# Side-chain replacements in a nanobody directed at a BspA family protein

The starting design was a 119-residue nanobody (VHH), modelled against the N-terminal region of a bacterial BspA family leucine-rich repeat surface protein. All structures, and all verdicts on whether binding rose, fell or held, were computed rather than measured.

Target sequence: MNLGDIDTSLITDMSYLFNSTDRKDFSGIEAWDVSNVTNMSGMFEKAKAFSQPLEKWDVSKVTSMSRMFAEAESFNQPLNNWDVSNVTNMCGMFRNATSFNQPLDSWDISNVDCMDDMFEGAKAYTYGELEN

Starting nanobody: QVQLVESGGGLVQAGGSLRLSCAASGYIFFIDVMGWYRQAPGKERELVAGIRLSDGETYYADSVKGRFTISRDNAKNTVYLQMNSLKPEDTAVYYCAAKSIGQSSYNYWGQGTQVTVSS

The predicted pose of the binder on its target:
């Protein structure tokens, strides 16, 4: 099944949806309506082949992105235009995301109260720690 | 987040029938496939039957084709395994299992129900 065939518009919780998946084809996920999602904790944690463009996702209601891309070893897609102003938890968000190297300097992180290990082991990342 | 509860196991004479039920509850929106595994003493767990919830496509192990029928009631989030012409070799613990769309293998499991077929 192509992921784009799924109507996601009513979904509020996508935590751990692709945790540890061996899936290699994520075609159609780019078009998901995530505008009602509040929880993306661990959504792609250990999703080693995942690297689809997500910049068109409306994440403005999300409050947790903890470990969202932890160990997502292939992930390297732009995220700078995301509205993360409601996020409170980014702990481990890119921990061991060994390919990730995208700027995040437009993010409003003023409500984030956990950033522990956010880039721990993110070996390709060159933009430095975020500060709020 | 997903709970699977089996029912319908028991003791039956060879040639008889049983119907197993598995009700899914919790955060089930992304469940793609439900099915039944079985494990006899000293054997590896084997996939017996499966059904894709979106279109009703089914799978059966060769050992049960023509005797077992898997079906679904999506409104009740329940799958059934109708087991006819039971043989002593069908004796096992039967486990309901579910696979979410994000996973390549079954990732939710019930506690199992015993089916015993006496000769």
């Amino acid at each position: 099944m192509n992921l784009g065939d799924i109507d996601t518009s009513l979904i509020t919780d996508m935590s751990y949806l692709f945790n540890s998946t061996d899936r290699k084809d994520f075609s159609g996920i780019e078009a998901w309506d995530v505008s009602n999602v509040t929880n993306m904790s661990g959504m792609f944690e250990k999703a080693k082949a995942f690297s689809q463009p997500l910049e068109k996702w409306d994440v403005s209601k999300v409050t947790s992105m903890s470990r969202m891309f932890a160990e997502a070893e292939s992930f390297n897609q732009p995220l700078n235009n995301w509205d993360v102003s409601n996020v409170t938890n980014m702990c481990g968000m890119f921990r061991n995301a060994t390919s990730f190297n995208q700027p995040l300097d437009s993010w409003d992180i003023s409500n984030v109260d956990c950033m522990d290990d956010m880039f721990e082991g993110a070996k390709a990342y060159t933009y430095g720690e975020l500060e709020n | 987040q997903v709970q699977l509860v089996e029912s319908g196991g028991g003791l039956v004479q060879a040639g008889g029938s049983l119907r197993l039920s598995c009700a899914a509850s919790g955060y089930i929106f992304f469940i793609d496939v439900m099915g039944w595994y079985r494990q006899a003493p000293g054997k590896e767990r084997e996939l017996v039957a499966g059904i894709r919830l979106s279109d009703g496509e089914t799978y059966y192990a060769d050992s049960v084709k023509g005797r077992f029928t898997i079906s679904r009631d999506n409104a009740k989030n329940t799958v059934y395994l109708q087991m006819n012409s039971l043989k002593p070799e069908d004796t096992a613990v039967y486990y309901c299992a579910a696979k979410s769309i994000g996973q390549s293998s079954y990732n939710y499991w019930g506690q199992g129900t015993q089916v015993t077929v006496s000769s």

Residues are numbered sequentially along each chain, not by an antibody scheme. In the binder's CDR1, Tyr27 lay against target Asp13 and hydrogen-bonded to its backbone, Phe29 rested on target Ile11, and Phe30 met target Ile6, Ile11, Leu17 and Trp32. In CDR3, Ile101 lay against target Met1, Leu3 and Ile6, its backbone bonding to target Arg23. Binder Gly102 bonded through its backbone to target Thr21, and binder Gln103 to the target backbone at Leu17 and Asn19. Each mutant was built on, and compared with, the best design so far, termed the incumbent.

## 1. Phe29His+Ile101His+Gly102Leu

With these replacements, the binder may well bind far less avidly, according to the prediction. No reliable pose emerged. Polar histidines replaced the hydrophobic side chains facing target Ile11 and the Met1 patch, while leucine added bulk near target Thr21. Any of these could have been responsible.

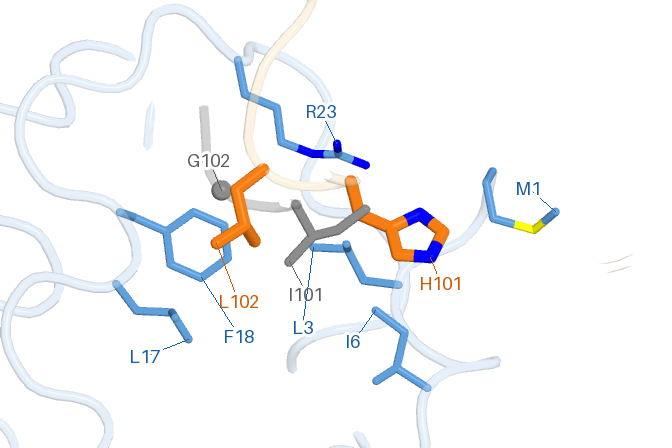
Ile101His and Gly102Leu near target Met1, Leu3, Ile6 and Phe18, with old side chains gray, new ones orange and target residues blue. The close-ups each come from a single predicted structure, whose polar contacts are dashed; only those that persist from model to model count as bonds in the text.

## 2. Phe29Leu+Ile101Leu+Gln103Glu

This mutant was predicted to bind far less avidly than the incumbent, and it could not be placed with confidence. The leucines preserved hydrophobicity but altered shape. Glutamate lacks the amide donor with which binder Gln103 could bond to the target backbone, a plausible but untested explanation.

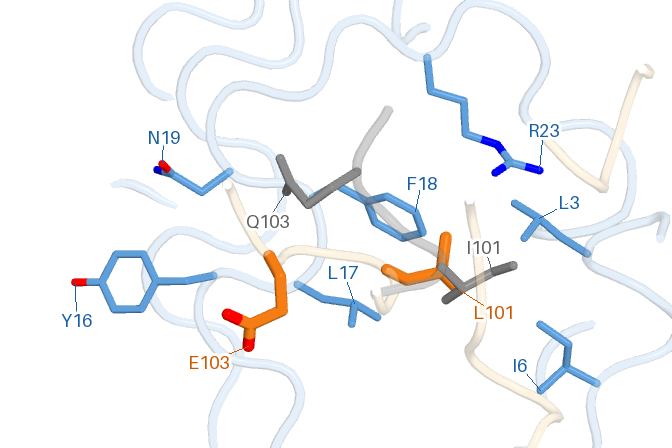
Ile101Leu and Gln103Glu with target Leu3, Ile6, Leu17 and Asn19.

## 3. Phe29Tyr+Gly102Ser

The pair was a predicted loss for binding, and its pose was uncertain. Each replacement introduced a hydroxyl, one beside target Ile11 and the other near target Thr21. Burying either without a partner could have been costly.

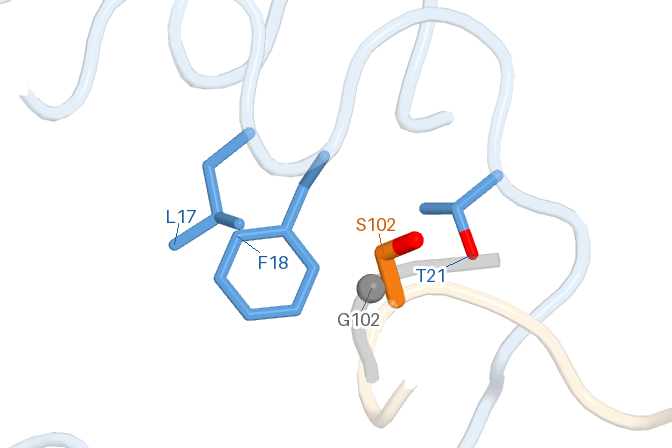
Gly102Ser beside target Leu17, Phe18 and Thr21.

## 4. Ser104Gly

Computed binding deteriorated after Ser104Gly, and no dependable pose was found. This CDR3 serine had only grazed target Asp22, so its contacts hardly explained the result. Glycine may have made the loop too flexible.

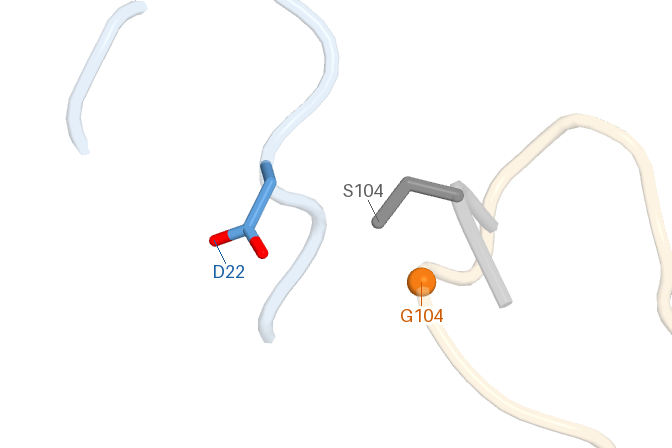
Ser104Gly next to target Asp22.

## 5. Phe29Val

Modelled binding after Phe29Val was better than that of the incumbent. Valine kept the contact with target Ile11 and also reached target Ile6. Binder Tyr27 gained a hydrogen bond to target Thr12, while binder Phe30 and Ile101 picked up target Thr8 and Phe18, respectively. A compact hydrophobic side chain may have let both loops settle closer. This mutant became the incumbent.

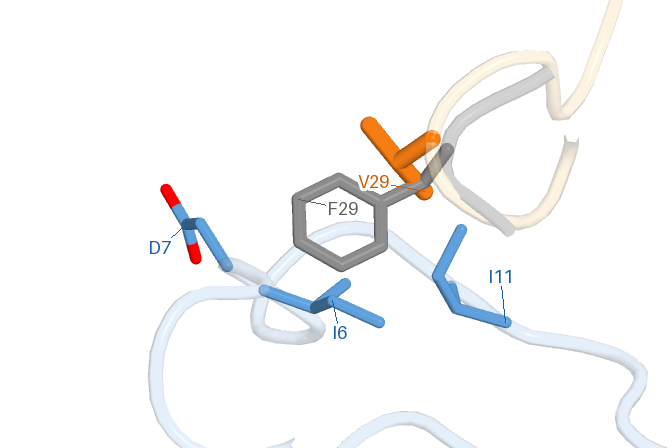
Phe29Val near target Ile6, Asp7 and Ile11, with the old binder laid onto the new pose.

## 6. Ser100Thr+Ser104Thr

Predicted binding held steady with these CDR3 replacements. Neither residue at binder position 100 engaged the target consistently. Thr104, with its extra methyl group, rested against target Asp22 more fully than serine had, without evident benefit. The incumbent was retained.

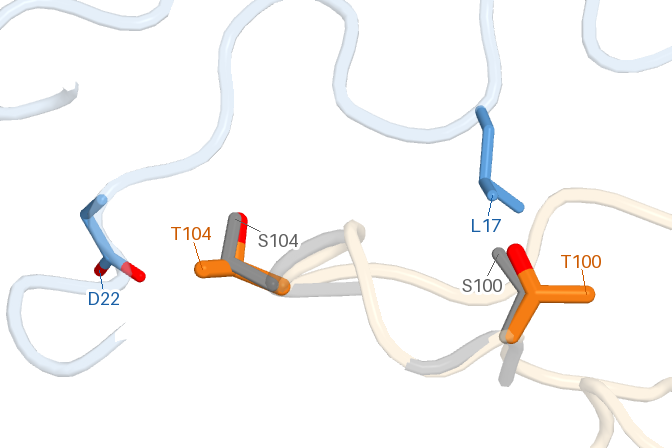
Ser104Thr and Ser100Thr with target Leu17 and Asp22.

## 7. Ser54Lys+Glu57Ser+Gly102Ala

With these replacements, the binder would be expected to bind much as before. In CDR2, Lys54 formed a salt bridge with target Asp5, while position 57 remained without a steady partner. Binder Ala102 kept the backbone bond to target Thr21 and added contact with target Phe18, and binder Ser104 gained hydrogen bonds to target Asp22. The added contacts brought no net advantage, and the mutant was set aside.

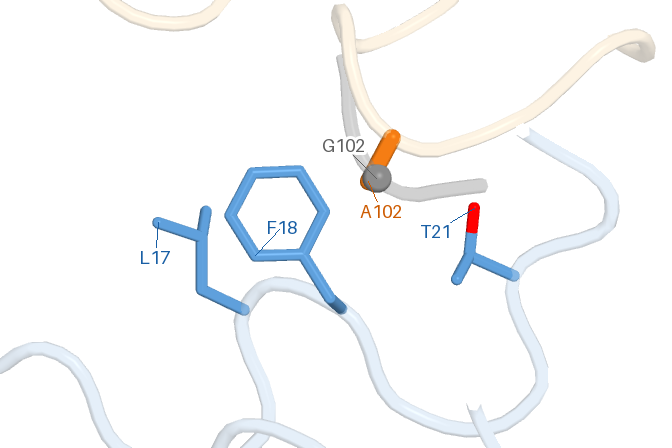
Gly102Ala beside target Leu17, Phe18 and Thr21.

## 8. Tyr27Arg+Gly102Ala

The Tyr27Arg+Gly102Ala mutant should, by prediction, bind more avidly than the incumbent. Tyrosine had contacted target Ile11, Thr12 and Asp13, whereas arginine hydrogen-bonded to the target backbone at Asp13 and Ser15, a role suited to its long reach and multiple donors. Binder Ala102 again met target Phe18, and the backbone of binder Ser104 bonded to target Asp22. Binder Val29 lost target Ile6, and binder Gln103 its bond to target Asn19. The gain could not be assigned to either replacement alone, and both were carried forward.

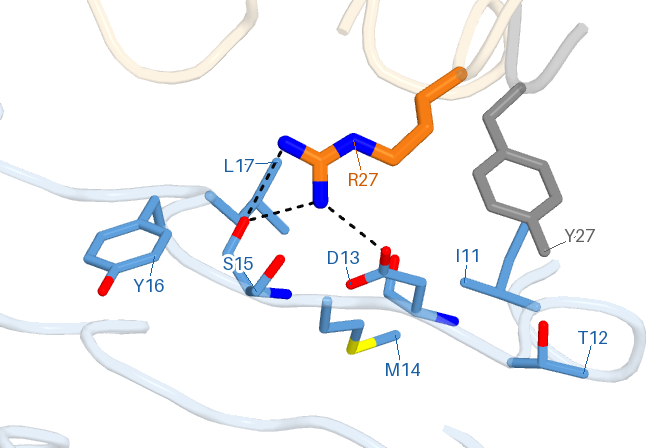
Tyr27Arg alongside target Ile11, Thr12, Asp13 and Ser15.

## 9. Val33Ser+Ser54Lys+Ser105Thr

This combination was a computed gain for binding. None of these positions, in CDR1, CDR2 and CDR3 respectively, touched the target steadily before or after, and the salt bridge of mutant 7 did not reappear. The only addition was a hydrogen bond between the backbones of binder Ala102 and target Asp22. An indirect effect on loop shape was possible, but the contacts left the cause open. This mutant became the incumbent.

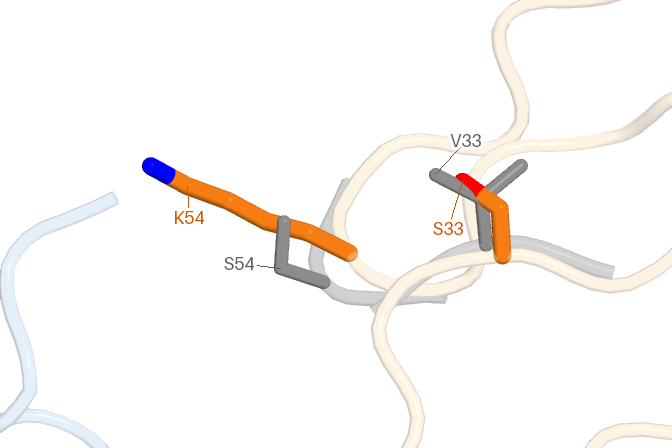
Ser54Lys and Val33Ser, with no target residue close enough to be drawn.

## 10. Arg27Tyr+Ile101Phe

Predicted binding deteriorated sharply after these replacements. Tyr27 only brushed target Asp13, forfeiting arginine's bonds to the target backbone. Binder Ile101 had by then been contacting target Met1, Leu3, Ile6, Phe18 and Trp32; the larger phenylalanine kept only Met1 and Ile6 of these, suggesting a poor fit for the ring. Binder Ala102 and Ser104 also lost their backbone bonds to target Asp22, and contacts gained at target Leu17 and Asn19 did not compensate. Either replacement could have contributed.

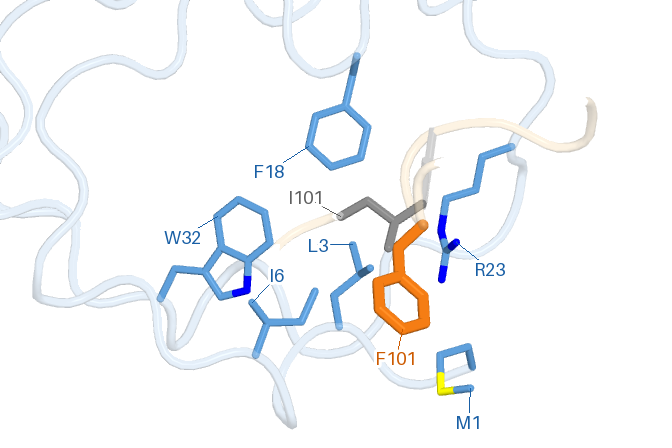
Ile101Phe among target Met1, Leu3, Ile6, Phe18 and Trp32.

## 11. Arg27Asn+Ile101Asn+Ser104Val

Modelled binding of this mutant was far worse than that of the incumbent, and no credible pose was obtained. Asparagine shortened the reach of binder position 27 and put a polar amide into the hydrophobic patch at 101. Valine removed the hydroxyl that had bonded to target Asp22. These possible causes could not be separated.

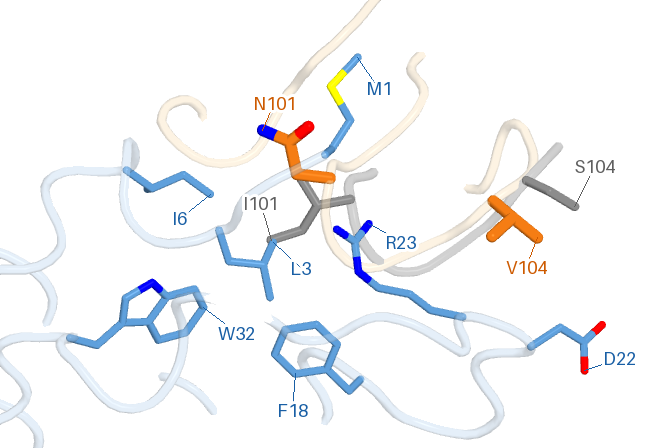
Ile101Asn and Ser104Val with target Leu3, Ile6, Phe18, Asp22 and Trp32.

## 12. Arg27Gly

Arg27Gly lowered predicted binding relative to the incumbent. Glycine made no lasting contact, and the bonds to the target backbone at Asp13 and Ser15 disappeared. As a lone replacement, it supported the inference that the arginine side chain helped to hold CDR1 in place.

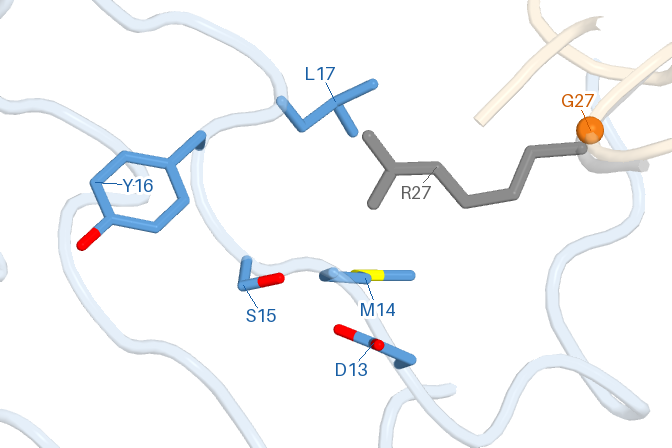
Arg27Gly near target Asp13, Met14 and Ser15.

## 13. Ile101Val

With Ile101Val, the binder may well bind about as before, the calculation suggested. Valine lost target Trp32 but kept the rest of the hydrophobic patch and the backbone bond to target Arg23. The bond between binder Ala102 and target Asp22 also lapsed. A slightly smaller β-branched side chain thus seemed tolerable, although the incumbent was kept.

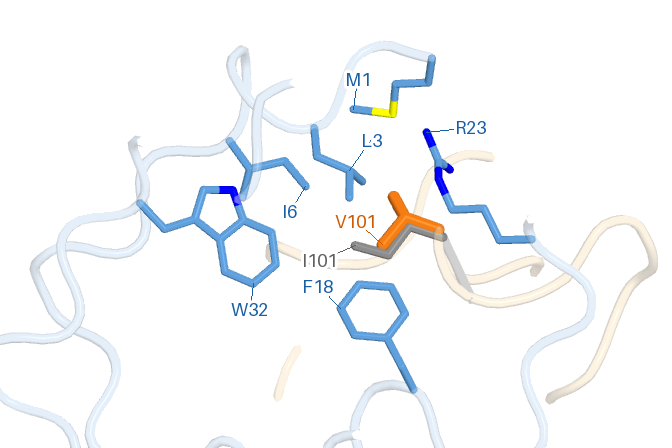
Ile101Val among target Met1, Leu3, Ile6, Phe18 and Trp32.

## 14. Ile101Val+Ser104Thr

This mutant was expected to bind less avidly than the incumbent. Binder Thr104 preserved serine's hydrogen bonds to target Asp22 and packed against it, but Val101 now missed target Phe18 as well as Trp32, and the Ala102 bond to target Asp22 was again absent. Comparison with mutant 13 implicated the threonine. Since it had been tolerated in mutant 6, its cost apparently depended on the rest of the binder.

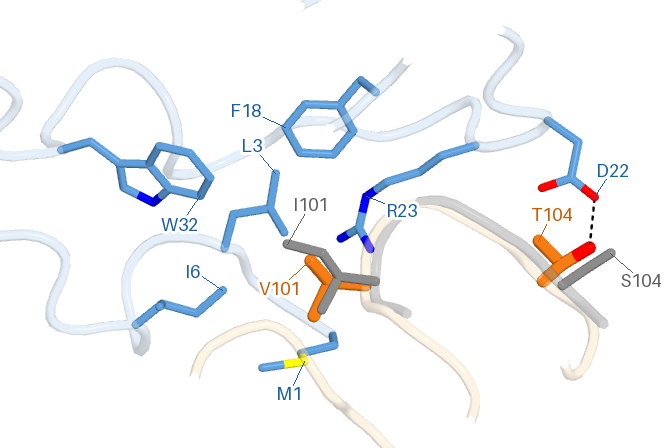
Ile101Val and Ser104Thr with target Leu3, Ile6, Phe18, Asp22 and Trp32.

## 15. Phe30Leu

Phe30Leu was a large predicted loss for binding, and the pose became unreliable. The binder's phenyl ring had spanned target Ile6, Thr8, Ile11, Leu17 and Trp32. Leucine, though also hydrophobic, probably lacked the size and flat face needed to fill that site.

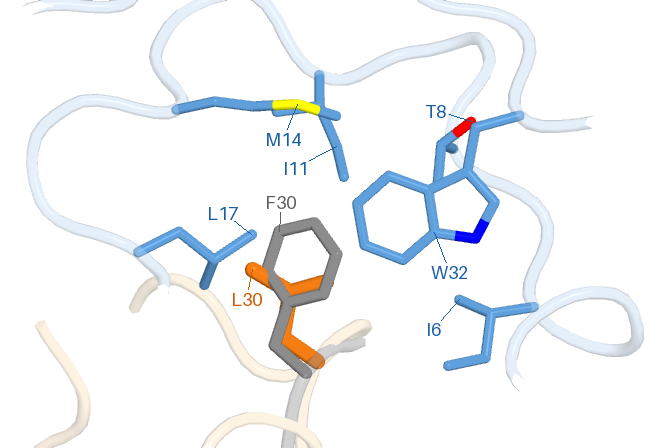
Phe30Leu among target Ile6, Thr8, Ile11, Leu17 and Trp32.

## The final design and the target's preferences

The best design was mutant 9, which carried Tyr27Arg+Phe29Val+Val33Ser+Ser54Lys+Gly102Ala+Ser105Thr. It was predicted to bind far better than the starting design, with moderate confidence in the modelled interface.

Final nanobody: QVQLVESGGGLVQAGGSLRLSCAASGRIVFIDSMGWYRQAPGKERELVAGIRLKDGETYYADSVKGRFTISRDNAKNTVYLQMNSLKPEDTAVYYCAAKSIAQSTYNYWGQGTQVTVSS

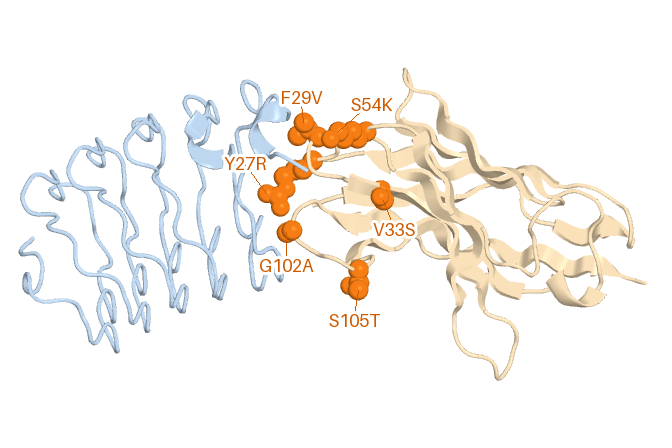
The whole final complex, with the target pale blue, the binder pale orange and side chains that differ from the start as orange spheres.

The predictions favored a hydrophobic center, with phenylalanine at binder position 30 and isoleucine, or valine, at 101, covering the target surface around Ile6 and Trp32. Beside it, a compact valine at 29 suited target Ile11. At the rim, they favored arginine at binder position 27, bonding to the target backbone, and serine at 104, bonding to target Asp22. Alanine at 102 fitted against target Phe18, and glutamine at 103 finally bonded to the backbone of target Ser20, although neither position was varied alone.

The clearest replacements to avoid, on these predictions, were leucine at binder position 30, glycine at 27 or 104, and threonine at 104 together with valine at 101. Polar or aromatic residues at 101, residues larger than alanine at 102 and glutamate at 103 appeared only in combinations that fared poorly, so they remained suspect rather than individually excluded.